# Reshaping a nanobody against a DUF1033 family protein

The target, a DUF1033 family protein from Macrococcus armenti: MFEVVTIRTEYEGWWLFDDLWESVTDYQCFSSIQSAELYYMKRLEKLRERYKNEQIGKYNIHAFYNNCELEYCEDCGEDVQIFHSLIVFKDKKAYNMPF

The starting nanobody: QVQLVESGGALVQPGGSLRLSCAASGFKGSRYNMRWYRQAPGKEREWVAGMLAKNGATSYEDSVKGRFTISRDDARNTVYLQMNSLKPEDTAVYYCNVRGSRDYWGQGTQVTVSS

The target's site combined an aromatic patch (Y11, W14, W15, F17) with the acidic E10 and E12. It also took in the stretch from D75 to E78, a group of strand residues (Q55, Y65, Q81, F83), and K58 and Y59. The nanobody met it with both CDRs and framework. Numbering runs sequentially along each chain and follows no antibody scheme. Every structure and every effect on binding was computed, not measured.

## Variant 1

With R31->L + S59->I, the nanobody was predicted to bind more weakly. In CDR1, R31 had lain against the target's C76 and formed a salt bridge with E78, whereas leucine only grazed C76. In CDR2, isoleucine touched the target's W15, L16 and F17 but lacked serine's hydrogen bond to the W15 backbone. The pose shifted, and either substitution could have been responsible.

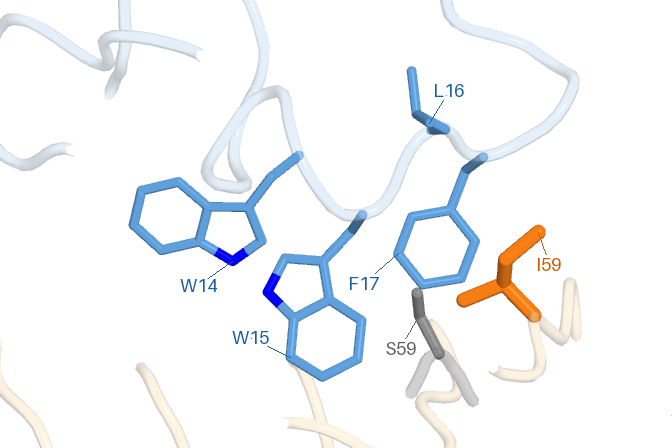
S59->I beside the target's W14 to F17, with the old side chain gray, the new one orange and target residues blue. Only one of the repeated predictions is pictured each time, with dashes for its possible hydrogen bonds; the text follows the consensus of the predictions, so the two can differ.

## Variant 2

S59->L alone was predicted to bind far worse. Serine had rested against the target's W15 and F17, and with leucine no reliable complex emerged. A branched hydrophobic side chain may fit poorly here, though there were no trustworthy contacts to show it.

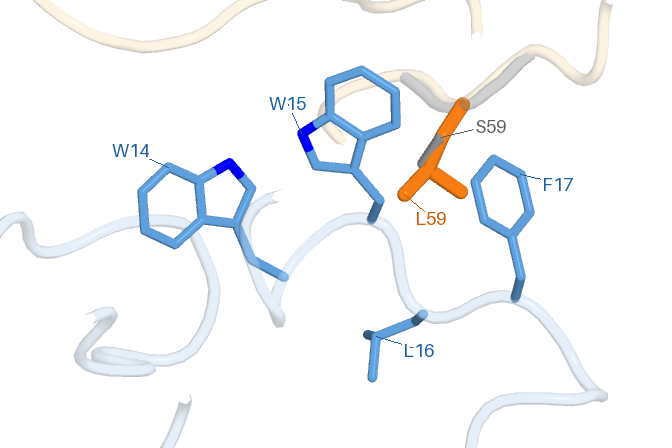
S59->L near the target's W14 to F17, with the variant superposed on the earlier pose.

## Variant 3

Predicted binding was much weaker for R31->A + G50->Y. Alanine gave up the salt bridge to the target's E78 and made a backbone hydrogen bond with D75. In CDR2, where G50 had just brushed the target's W15, tyrosine pressed against Y11, W15 and F17. The pose moved, and the binder's W47 and L52 lost contact with W14 and W15, respectively. The ring may have displaced existing packing, although its effect was not isolated.

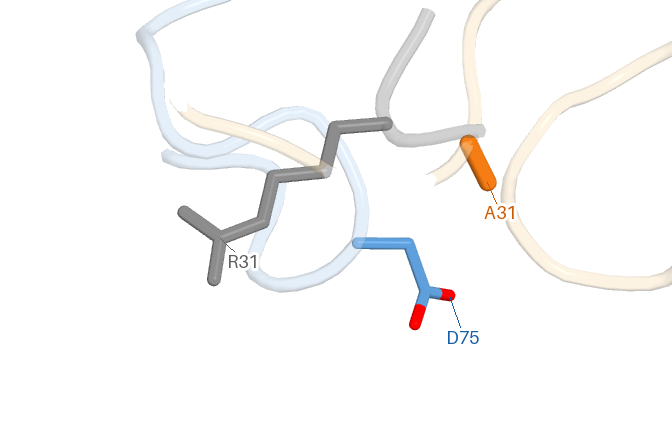
R31->A and the target's D75, with the old binder superposed on the new pose.

## Variant 4

G50->D was predicted to bind far more weakly and could not be placed with confidence. Replacing glycine beside the target's W15 probably put a side chain where there was little room, and aspartate would also be costly to bury.

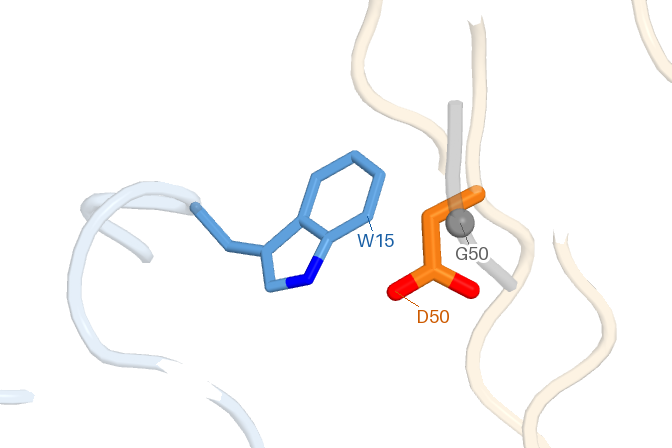
G50->D next to the target's W15.

## Variant 5

The pair S59->V + R99->Q brought a large drop in predicted binding. In CDR3, R99 had formed a salt bridge with the target's E12, hydrogen-bonded to Q55 and Y65, and leaned on F83. Glutamine removed its charge while valine put another branched side chain at 59. With no dependable pose, their effects could not be separated.

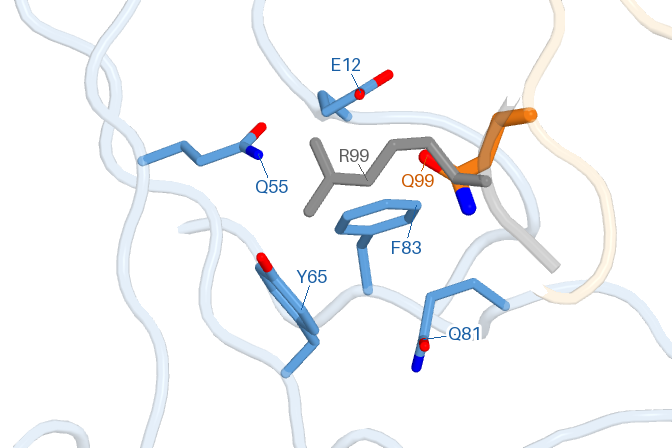
R99->Q among the target's E12, Q55, Y65, Q81 and F83.

## Variant 6

S101->W left predicted binding about the same. Despite its size, tryptophan only skimmed the target's L70 from CDR3, as serine had. Elsewhere, the binder's A53 settled against C76 and R99 lost its hydrogen bond to Y65. The starting design remained the best so far.

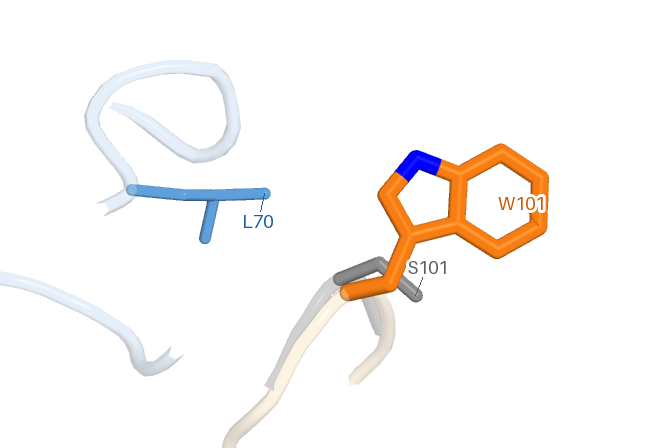
S101->W near the target's L70.

## Variant 7

The variant carrying L52->V + R99->E was predicted to bind much worse. Valine preserved leucine's CDR2 contacts with the target's Y11, W15 and F17. Glutamate lost all of arginine's partners and touched only Q81. Repulsion from the target's E12 is a plausible cause, but the shorter side chain at 52 may also have contributed.

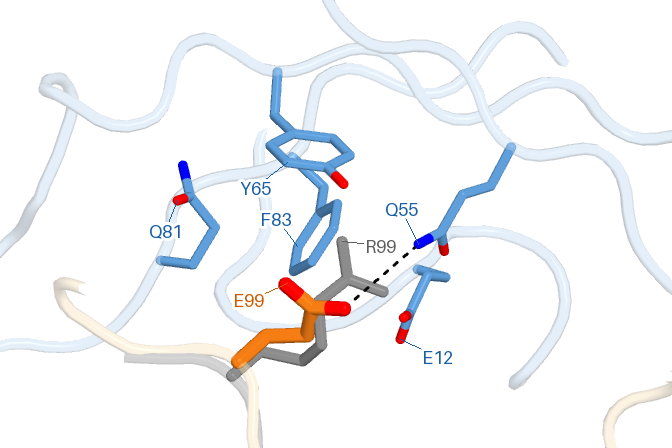
R99->E with the target's E12, Q55, Y65, Q81 and F83.

## Variant 8

A53->G was predicted to bind better and became the best design so far. Alanine in CDR2 had lightly touched the target's C76, glycine made no consistent contact, and the binder's R31 stopped lying against E78. These contacts do not explain the gain, though glycine's backbone freedom may have helped the loop settle.

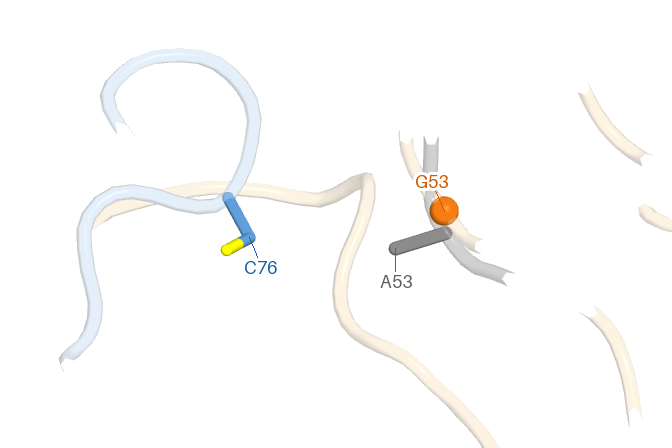
A53->G beside the target's C76.

## Variant 9

Adding S30->P + N33->H, both in CDR1, made predicted binding far weaker. Serine had grazed the target's D75 and C76, and proline grazed only D75. Histidine touched and hydrogen-bonded to E10, but without asparagine's bond to its backbone. The binder's K54 also lost its salt bridge to E10, while R35 and L52 lost packing against E12 and W15, respectively. Either substitution might have unsettled these neighbours.

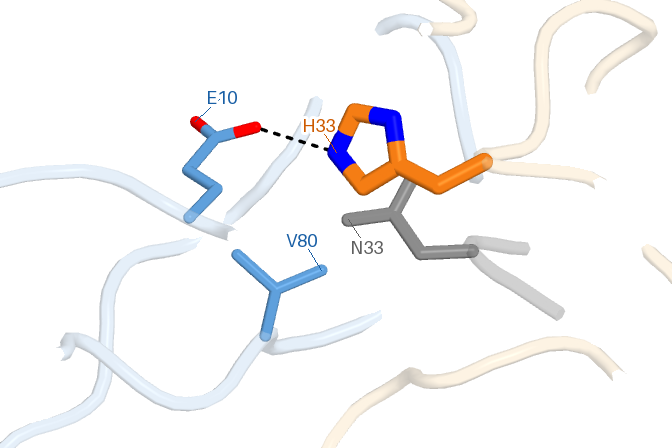
N33->H with the target's E10 and V80.

## Variant 10

N33->T + S101->T was predicted to bind far worse. T33 traded the bond to the target's E10 backbone for contact with F17. S101, which in the best design so far hydrogen-bonded to E78, gave way to a threonine against L70 and D79, with a backbone bond to the latter. K54, R35 and L52 lost the same contacts as in variant 9. That shared pattern points to N33 as an organiser of this region, although it was never changed alone.

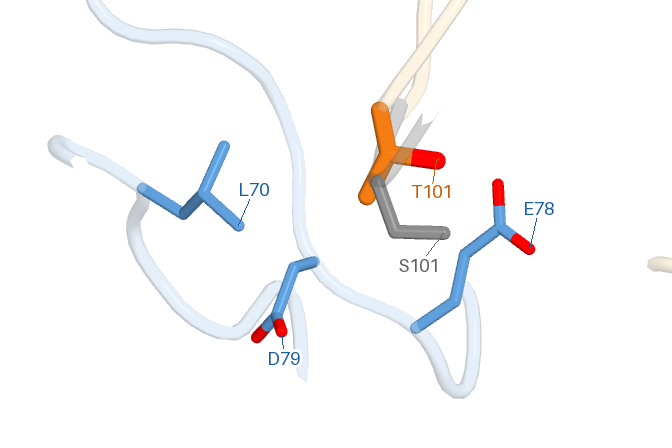
S101->T near the target's L70, E78 and D79.

## Variant 11

For S59->R + R102->K, predicted binding hardly changed, and the pair was not kept. Arginine stayed against the target's W15 and F17 without serine's hydrogen bond, and K102 in CDR3 was as marginal to E78 as R102 had been. Neither that bond nor small size therefore seemed essential at 59. Arginine's flexible, unbranched stem may fit where leucine did not.

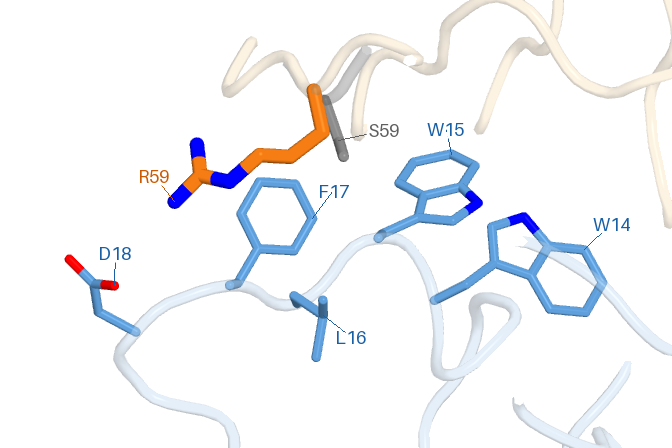
S59->R alongside the target's W14 to D18.

## Variant 12

With Y32->P + R102->G, the nanobody was predicted to bind more tightly, and this became the best design so far. Proline in CDR1 only brushed the target's C76, as tyrosine had by this stage, and glycine gave up a faint contact with E78. The gains lay elsewhere in CDR1: F27 came to rest on E78, and the G29 backbone hydrogen-bonded to G77 and E78. Proline may have shaped the loop, or removing arginine may have cleared space for it.

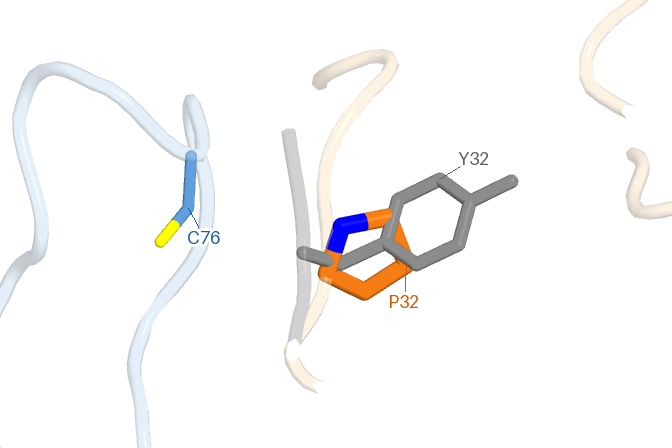
Y32->P beside the target's C76.

## Variant 13

R99->L was predicted to bind about equally well and was not carried forward. In this background, arginine no longer formed a salt bridge with the target's E12. Leucine lost the hydrogen bond to Y65 but kept contact with Y65 and F83 and added Q81, suggesting that hydrophobic packing could do the job without a positive charge.

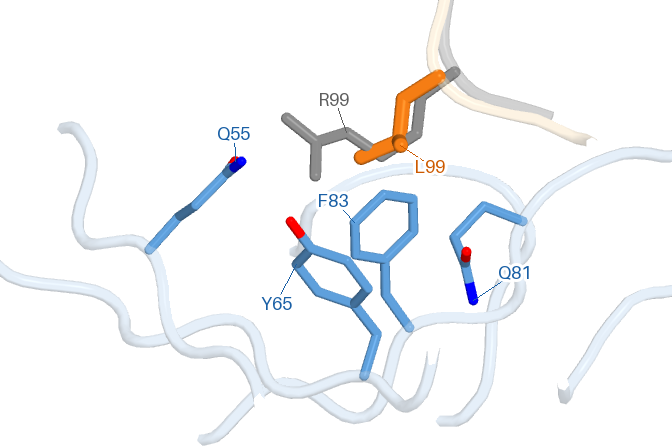
R99->L among the target's Q55, Y65, Q81 and F83.

## Variant 14

The reversion G53->A made little difference to predicted binding, so glycine stayed. Alanine sat more firmly against the target's D75 and C76, but the binder's R31 lost its contacts with C76 and N33 its bond to the E10 backbone. Glycine's earlier advantage apparently depended on the surrounding sequence.

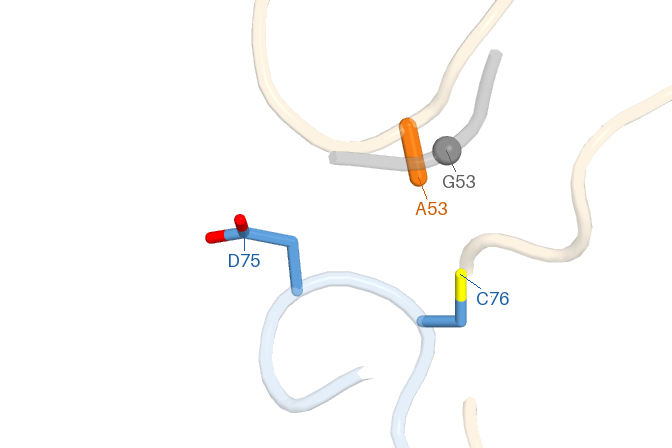
G53->A against the target's D75 and C76.

## Variant 15

Together in CDR2, G53->S + A57->V were predicted to bind much more weakly. Serine pressed on the target's D75, which glycine had only grazed, and valine kept alanine's contact with F17. The binder's K28 and G29 lost their backbone bonds to E78, and R31 its packing against C76. New contacts elsewhere, including a salt bridge from the binder's E61 to K58, did not compensate. Serine may have disturbed CDR1, but valine could not be excluded.

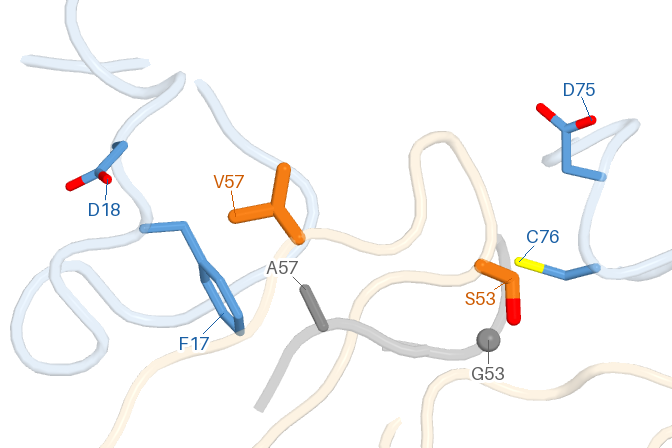
G53->S + A57->V with the target's F17, D18, D75 and C76.

## Variant 16

A57->L had no appreciable effect on predicted binding and was not kept. Leucine lay against the target's F17 just as alanine had. Room for leucine here casts more suspicion on serine in variant 15, although valine branches closer to the backbone and need not behave alike.

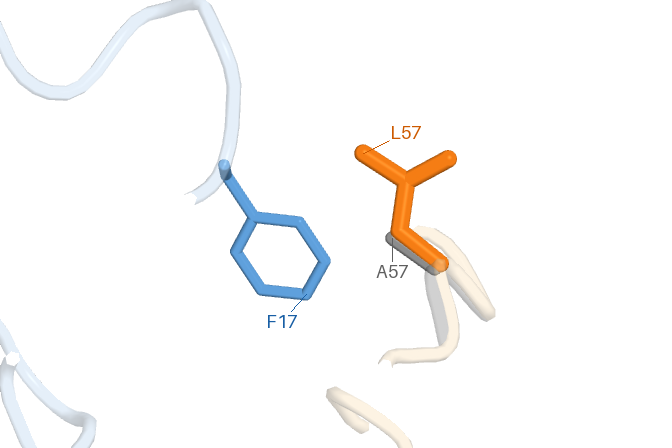
A57->L next to the target's F17.

## What this target wants from a binder

The best design overall was variant 12, carrying Y32->P + A53->G + R102->G. It was predicted to bind far better than the start, with a confidently modelled interface.

Its sequence: QVQLVESGGALVQPGGSLRLSCAASGFKGSRPNMRWYRQAPGKEREWVAGMLGKNGATSYEDSVKGRFTISRDDARNTVYLQMNSLKPEDTAVYYCNVRGSGDYWGQGTQVTVSS

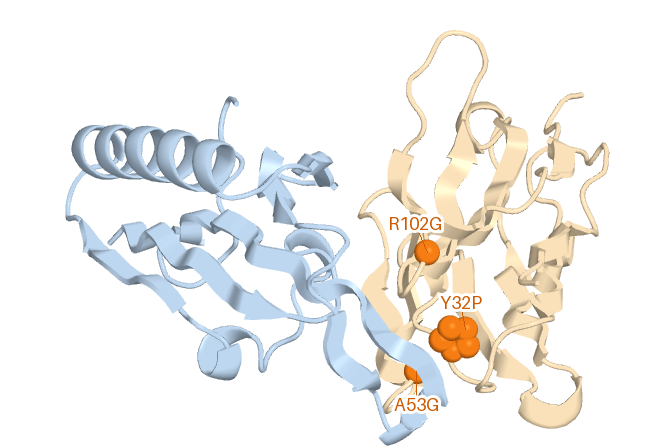
The final complex, with the target pale blue, the binder pale orange and side chains that differ from the start as orange spheres.

The predictions favored covering the target's aromatic patch with the binder's hydrophobic W47 and L52, supported by A57 and S59, while leaving glycine at 50. Position 57 tolerated leucine. Position 59 accepted serine or arginine, but every variant with a branched hydrophobic residue there fared worse.

Around that patch, the favored design matched charges: the binder's R35 with the target's E12, K54 with E10, and framework D62 with K58. The binder's N33 hydrogen-bonded to E10, and both variants that replaced it lost much predicted binding. Position 99 suited arginine or leucine against the target's Y65 and F83, whereas glutamine and glutamate appeared only in much poorer pairs.

Along the target's C76 to E78, the predictions favored backbone hydrogen bonds from the binder's K28, G29 and R31, with F27 against E78. That arrangement came with proline at 32 and glycine at 102, and glycine or alanine at 53. The substitutions to avoid were those that crowded W15 or came with a loosened hold on E10 or E78, even when they added contacts of their own.